Q: The target is a biliverdin-producing heme oxygenase from Alphaproteobacteria.

Target sequence: MQLLQALREATTPLHEQLDLTVSEHPISTRLGYSRFLHMHASVIPAAESWLIERPEFQTLPDASERLRGKQLKEDLDAFDMSPPSQASMSFLNDDSSVAGICYVLEGSRLGAAHLSSLLKNSGSEYPTAFLRHGRERSLWKSYLTWLGKQDFSPTATETAAQSARLLFEVYLKVLQEHDHNRKLAFGTS

Starting minibinder: MKNKFFFFFYLYLFFEVWDILKEKAKENGDDDDDEVDKTMDKLYDLAEGGNFEELEKQIKEIKK

Folding the sequences together gives this model.
């Protein structure tokens, strides 16, 4: 309870900012979807590379099944995109929180289901292996159950909240960098 | 806000609904977290099944 509440409070203003920034280019458009895929493909593989080396990650139910880097690669290939440069994860170290990082990655699954439905309803034929990953596996629910079994100290709770917050900030930076680079390309063209 | 392409919005919408359900149960003298959990499970299943029209209807009813 206290751990989940701390994660919620630490990330509420950042998730709002991230969602508003993402929505500036509707994902039902080629520009919006390529930007969306680029964002996740810049962040998720690097975060997952850190996660798979953490013993704590292996205690999640279905831990290996939670990884989505493969689905992102499939979608990039199908959308004729090159893999992007990976975002810096320099904030991640041996003391960073698996619970915090997974909160961000697993917490997006409901939104992924919604965006997949939205793309289908818009008539877009975009590749959606990433958005559909884990459907019917109840991965978010099992993460919440796992989170509720954690007995975190106040310091560990603060570290989890900080890890989640910092990962959201990486997402925001990736979008800002992408938008800046796109703006430069159009301004020179 | 409801026309925006939110990736994390539904997570926080579900937290809001969860808080509302717990408060309503507390106000009615109910201590049964199982009923709140069953309701949340139904909402999760609707989202995972892509039934967002029905999901939004049920959330609106809960917020009344």
């Amino acid at each position: 309870m206290q751990l989940l509440q701390a994660l919620r409070e630490a990330t509420t203003p950042l998730h709002e900012q991230l969602d508003l920034t993402v929505s500036e280019h509707p994902i039902s458009t080629r520009l919006g979807y390529s930007r969306f895929l680029h964002m996740h493909a810049s962040v998720i593989p690097a975060a997952e590379s850190w996660l798979i080396e953490r013993p704590e990650f292996q205690t999640l139910p279905d831990a290996s099944e939670r990884l989505r880097g493969k689905q992102l690669k499939e979608d990039l290939d199908a959308f004729d995109m090159s893999p992007p440069s990976q975002a810096s994860m320099s904030f991640l170290n041996d003391d960073s929180s698996v619970a915090g990082i997974c909160y961000v990655l697993e917490g997006s699954r409901l939104g992924a289901a919604h965006l997949s439905s939205l793309l289908k309803n818009s008539g877009s034929e975009y590749p959606t292996a990433f958005l559909r990953h884990g459907r019917e596996r109840s991965l978010w629910k099992s993460y919440l159950t796992w989170l509720g079994k954690q007995d975190f100290s106040p310091t560990a709770t603060e570290t989890a909240a900080q890890s989640a917050r910092l990962l959201f900030e990486v997402y925001l930076k990736v979008l800002q960098e992408h938008d800046h680079n796109r703006k430069l390309a159009f301004g020179t063209s | 806000m409801k026309n925006k392409f939110f990736f994390f919005f539904y997570l926080y919408l579900f937290f809001e609904v969860w808080d509302i359900l717990k408060e309503k149960a507390k106000e009615n003298g109910d201590d049964d977290d199982d009923e709140v959990d069953k309701t949340m499970d139904k909402l999760y299943d609707l989202a995972e099944g892509g039934n967002f029209e029905e999901l939004e209807k049920q959330i609106k009813e809960i917020k009344k």

A: All structures, and every gain, loss or lack of change described here, are computed rather than measured.

Q: What does F8L/Y44F do to the binder?

A: The modelled interface deteriorates. In the starting design, binder F8 nestles among target H15, L18, V104 and F168, while binder Y44 lies against target L110, W140 and K141. The mutant cannot be placed reliably, so the missing ring and the missing hydroxyl cannot be judged separately.

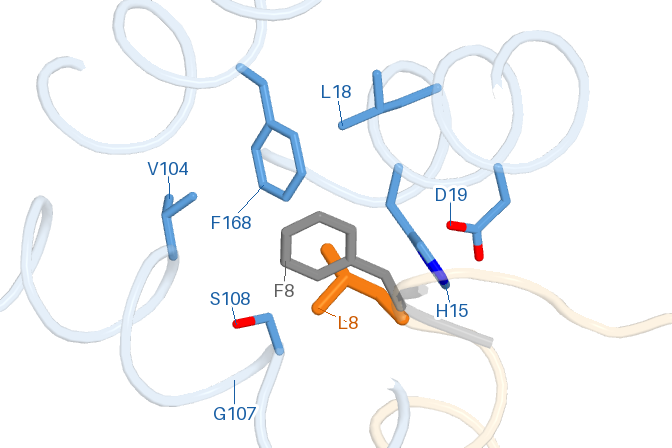
F8L near target H15, L18, V104 and F168, with the old side chain gray, the new one orange and target residues blue. In every panel, a dashed line is a polar contact in that particular model; some don't hold up in repeat predictions, and the text doesn't count them.

Q: And F5Q/D19R?

A: This is a poorer predicted binder. Glutamine in the binder's opening loop keeps contact with target P26, I27 and L118 and adds backbone hydrogen bonds. On the first helix, however, binder D19 loses its salt bridge to target R8, and arginine puts like charges together, a plausible cost.

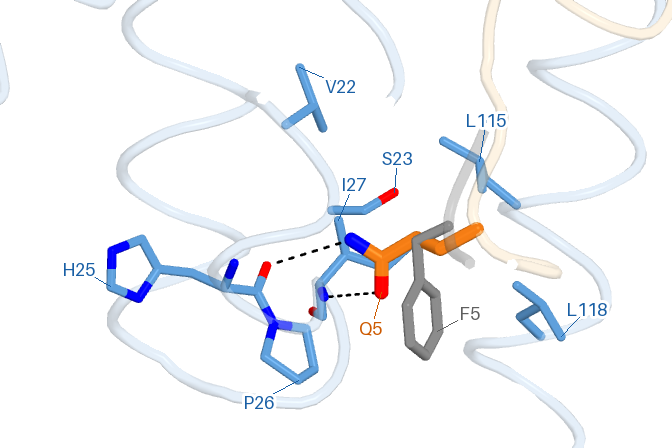
F5Q beside target S23, H25, P26, I27 and L118.

Q: How does F5P/F7I/Y10M compare?

A: Predicted affinity is essentially unchanged. Proline retains target I27, isoleucine retains target F36 and S108, and methionine takes over tyrosine's contacts with target L110 and H114. Smaller nonpolar side chains seem tolerated together here, but the starting design remains the baseline.

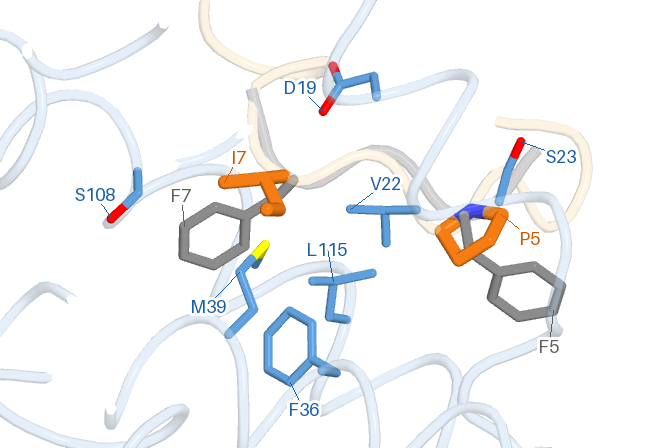
F7I and F5P with target V22, S23, F36, M39 and S108.

Q: What about F7I/F9Y/D34E?

A: The modelled interface improves, and this becomes the baseline. Binder I7 fills much the same largely nonpolar pocket as phenylalanine, lined by target F36, H40, A112, L115 and F130. Binder Y9 only grazes target H15, and binder E34 has no lasting contact. Positions 7 and 9 both lose backbone hydrogen bonds to target D19, while binder E48 gains a bond to target S138. No single replacement can take the credit.

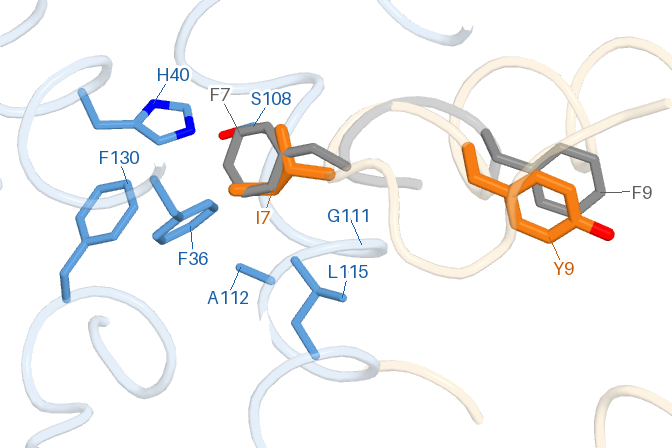
F7I and F9Y with target F36, H40, A112, L115 and F130.

Q: What follows from F15I/F52R?

A: A large predicted loss. Binder F15 lies against target L4, R8 and Y103; isoleucine lets go of R8, and the salt bridge from binder D19 disappears too. On the third helix, arginine abandons the contacts of binder F52 with target A113 and H114. Either lost ring could matter.

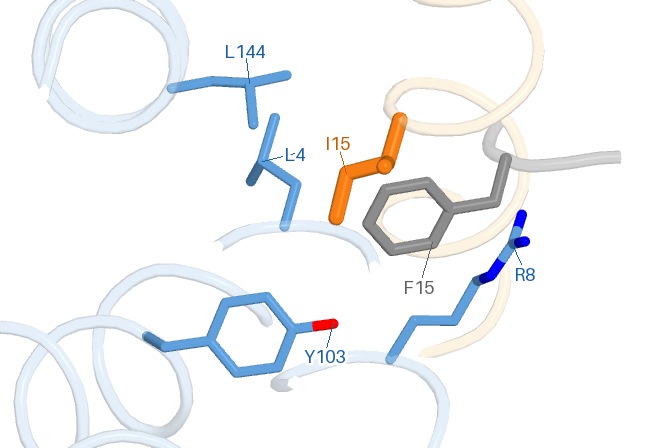
F15I among target L4, R8, Y103 and L144.

Q: How does F6Y/A47R fare?

A: It is expected to reduce affinity. Binder F6 touches target H15, L18, D19 and V22, whereas tyrosine keeps only D19. Binder R47 adds hydrogen bonds to the backbone of target R109 and L110, but binder E48 loses its bonds to target S138, so the new polar contacts apparently fail to compensate.

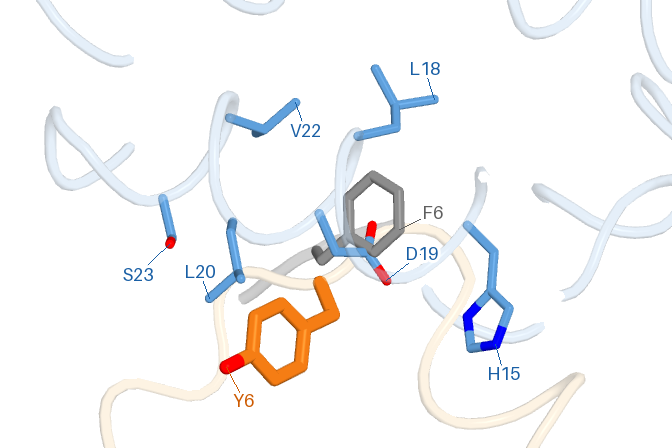
F6Y near target H15, L18, D19 and V22.

Q: And L11Y/Y12F?

A: The mutant is a poorer predicted binder. Binder Y11 keeps leucine's neighbors, target Y103, G107 and W140, and adds a hydrogen bond to the Y103 backbone. Binder F12 lacks the hydroxyl that bonded to target T11. That loss, or crowding at position 11, may be responsible.

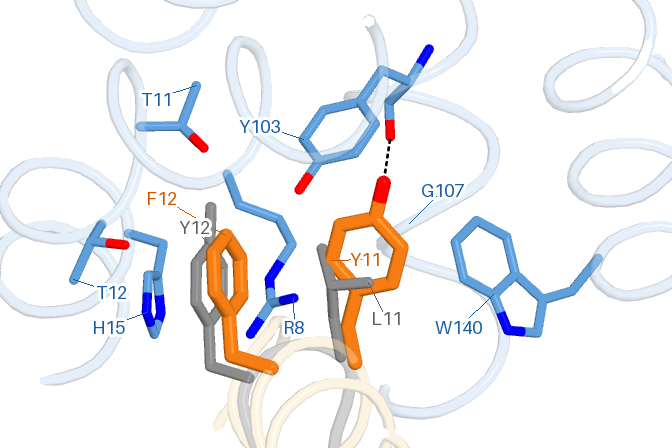
Y12F and L11Y with target T11, H15, Y103, G107 and W140.

Q: What happens with Y12R/A47V?

A: This is expected to enhance affinity, and both replacements join the baseline. Binder R12 trades tyrosine's contacts with target T11, T12 and H15 for contact with target E16 and a salt bridge to target D19. A positive charge suits that acidic patch. On the second helix, binder V47 settles against target L110, which alanine only brushed. Both may contribute.

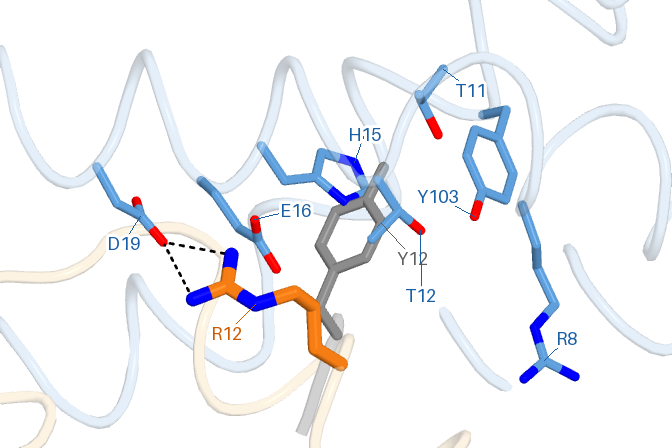
Y12R near target T11, H15, E16 and D19.

Q: What does R12K/Y44Q give?

A: A predicted loss. Lysine keeps the charge but not the salt bridge to target D19, perhaps because it lacks arginine's reach and broad bonding group. Glutamine only skims target W140 and K141 and leaves target L110, all of which binder Y44 covers.

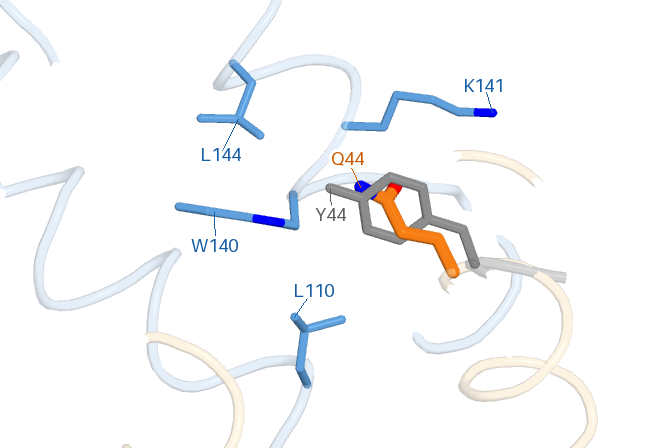
Y44Q beside target L110, W140, K141 and L144.

Q: And Y10N/E48Q?

A: The modelled interface deteriorates. Short, polar asparagine keeps target L110 but loses target H114, which binder Y10 reaches. Binder Q48 gives up glutamate's hydrogen bonds to target S138 and its contact with target E136, bonding instead to the backbone of target R135.

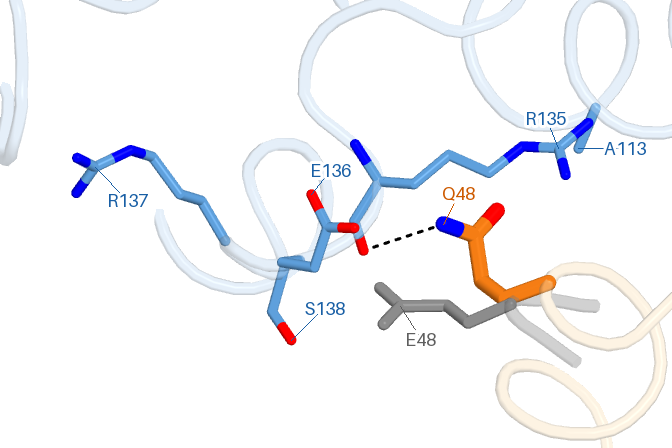
E48Q near target R135, E136 and S138.

Q: How about F6L/F14A?

A: Predicted affinity falls sharply, and the binder shifts on the target. Binder L6 keeps target D19 but loses target S23. Alanine hardly reaches target L110, where the ring of binder F14 rested, and binder L11 parts from target W140. Removing that ring may undermine the first helix's seating, though the replacements are not separated.

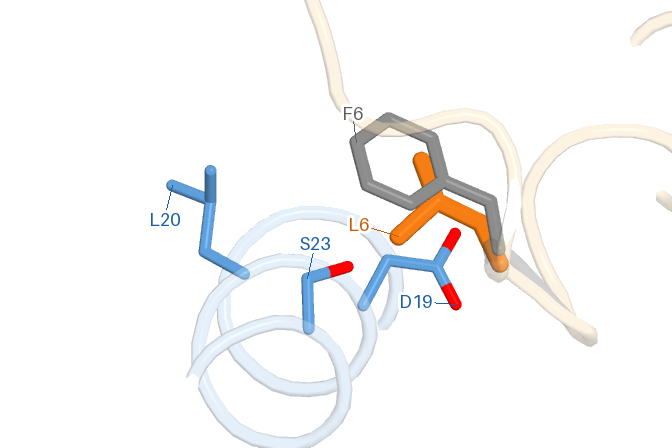
F6L beside target D19, L20 and S23.

Q: What comes of Y44T/E48K?

A: A poorer predicted binder. Threonine loses tyrosine's contacts with target L110, W140 and K141. Binder K48 still hydrogen-bonds to target S138 despite the reversed charge, which suggests, without proving, that the missing tyrosine matters more.

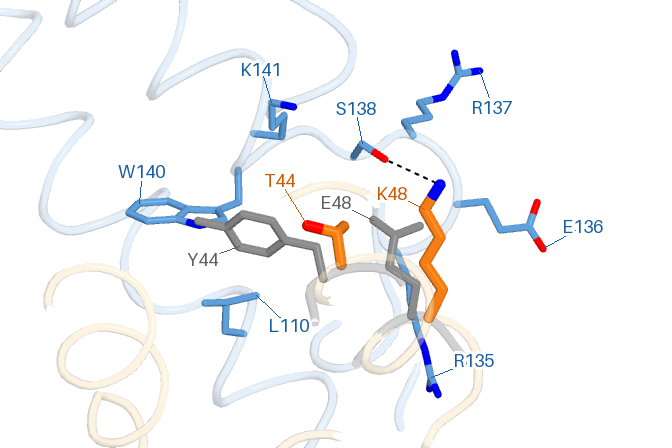
E48K and Y44T with target L110, R135, S138, W140 and K141.

Q: What is the effect of F5Q/L11F?

A: The modelled interface deteriorates greatly. Binder Q5 bonds to the target backbone at H25 and I27 but loses phenylalanine's nonpolar contacts with target L115 and L118. Binder F11 retains target G107 and W140 and adds H15 and Y103. A ring may be too bulky there, as with tyrosine, though the contacts do not show it.

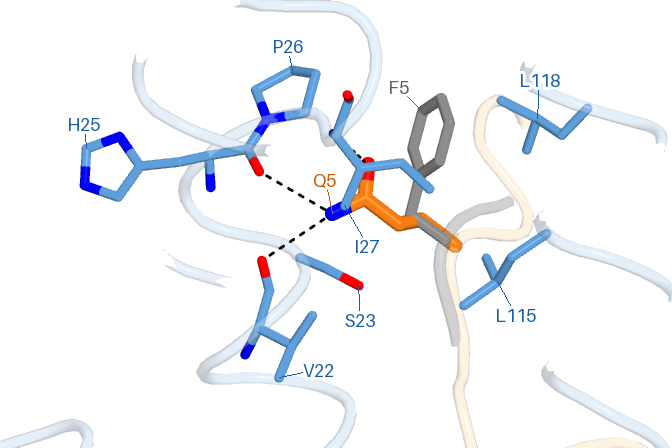
F5Q among target H25, I27, L115 and L118.

Q: And N3S/R12N/F15L?

A: The predicted loss is large. Binder N12 touches target H15 but forfeits the salt bridge to target D19. Binder L15 keeps target L4 and R8 while losing Y103 and W140. Binder position 3 has little contact before or after, so the other replacements are likelier causes.

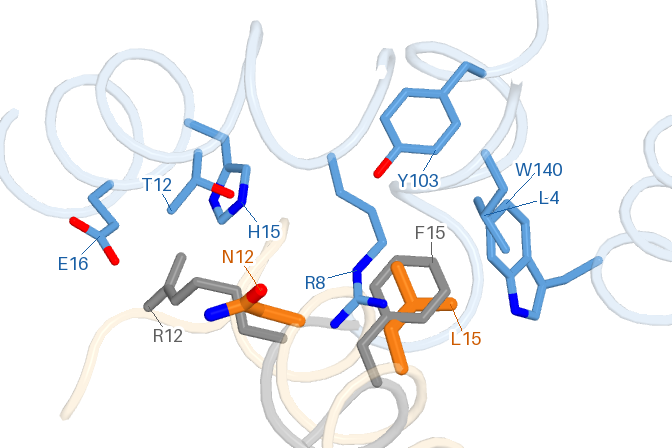
F15L and R12N with target L4, R8, H15, Y103 and W140.

Q: How does N3R/F15I do?

A: It is expected to reduce affinity markedly. Binder R3 merely brushes target S23, and binder I15 keeps target L4, R8 and Y103 but loses W140. Each mutant lacking F15 shows a large predicted loss, suggesting that this patch prefers a broad ring, although other replacements always accompany the change.

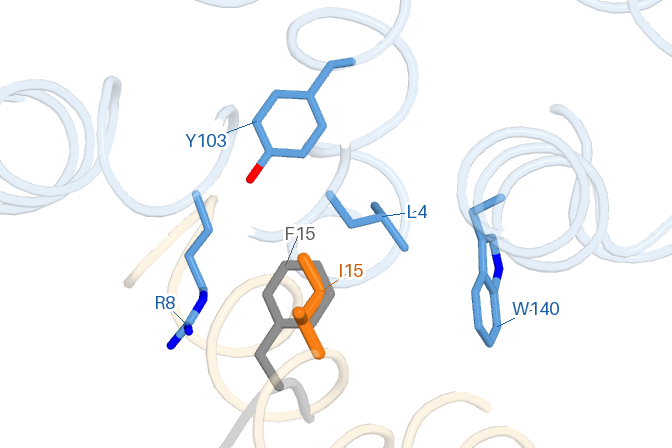
F15I beside target L4, R8, Y103 and W140.

Q: What about F6D/Y10M?

A: This is a better predicted binder and becomes the baseline. Binder M10 preserves tyrosine's contacts with target L110 and H114. Binder D6 leaves target S23 for L18 and V22 and sits near the like-charged target D19, so its own contacts hardly explain the gain. The loop's rearrangement might: binder K4 gains a salt bridge to target D19, and binder M1 and F5 gain backbone hydrogen bonds to target H114 and S23, respectively.

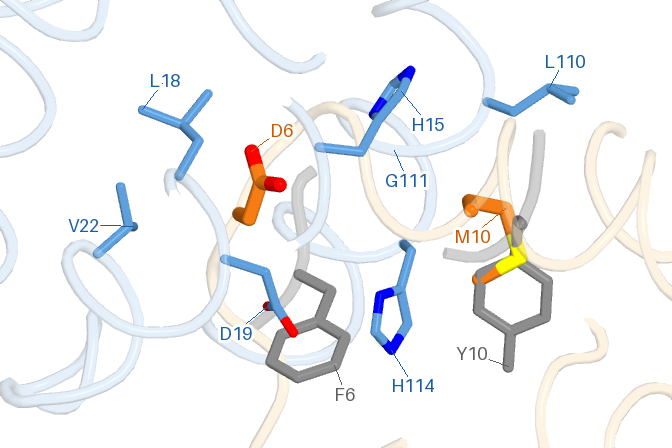
F6D and Y10M with target L18, D19, V22, L110 and H114.

Q: And F5P/G49S?

A: The modelled interface is about as good as before, and the baseline stays. Proline leaves target S23, H25, P26 and I27, keeping L118 and reaching H114. Binder K2 replaces K4 as a partner for target D19, so the loop seems able to adapt. Binder position 49 has little contact either way.

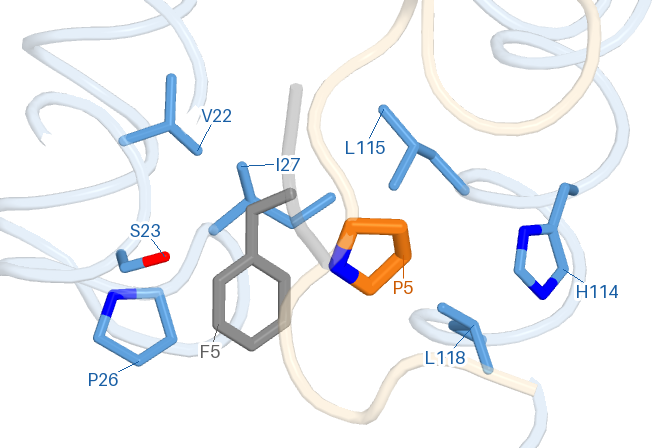
F5P near target S23, P26, I27, H114 and L118.

Q: What does N3F/Q58M do?

A: It brings a predicted loss. Neither new side chain contacts the target consistently, and the old ones contributed little directly. The backbone hydrogen bonds from binder M1 and F5 vanish, so the effect may be indirect, through the loop's shape.

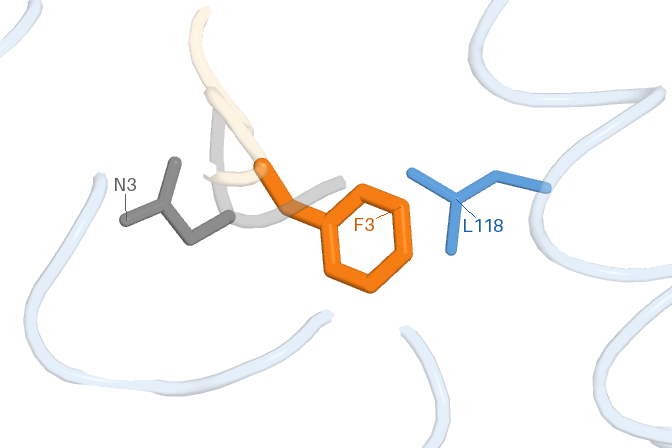
N3F with target L118.

Q: Which design is best overall?

A: The one carrying F6D/F7I/F9Y/Y10M/Y12R/D34E/A47V. It is a far better predicted binder than the starting design, with a confidently modelled interface.

Final sequence: MKNKFDIFYMLRLFFEVWDILKEKAKENGDDDDEEVDKTMDKLYDLVEGGNFEELEKQIKEIKK

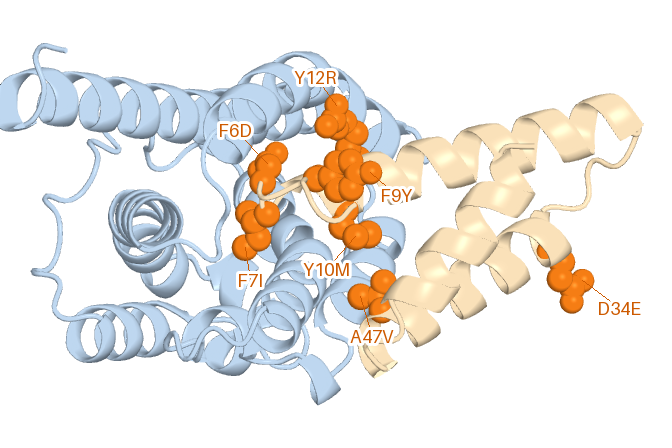
The final complex, with the target pale blue, the binder pale orange and side chains that differ from the start as orange spheres.

Q: What does this target want from a binder?

A: The predictions favor a nonpolar core with well-placed charges around it, though replacements made together leave individual roles as inferences. Binder I7 fills the pocket at target F36, L115 and F130, and binder F8 lies by target L18 and F168. Leucine at binder position 11 and phenylalanine at 15 suit the surface around target Y103. Binder M10, F14, Y44 and V47 surround target L110, while binder F52 covers target A113 and H114.

Among the charges, the models favor binder R12 and K4 beside target D19, binder D19 opposite target R8, and binder D45 opposite target K141. The loop accommodates phenylalanine or proline at binder position 5 and aspartate at 6.

In the binder, the predictions argue against shrinking the rings at 8, 14, 15 or 44, enlarging L11, placing short polar side chains at 10 or 12, and setting a positive charge against target R8. Extra hydrogen bonds alone do not ensure a predicted gain.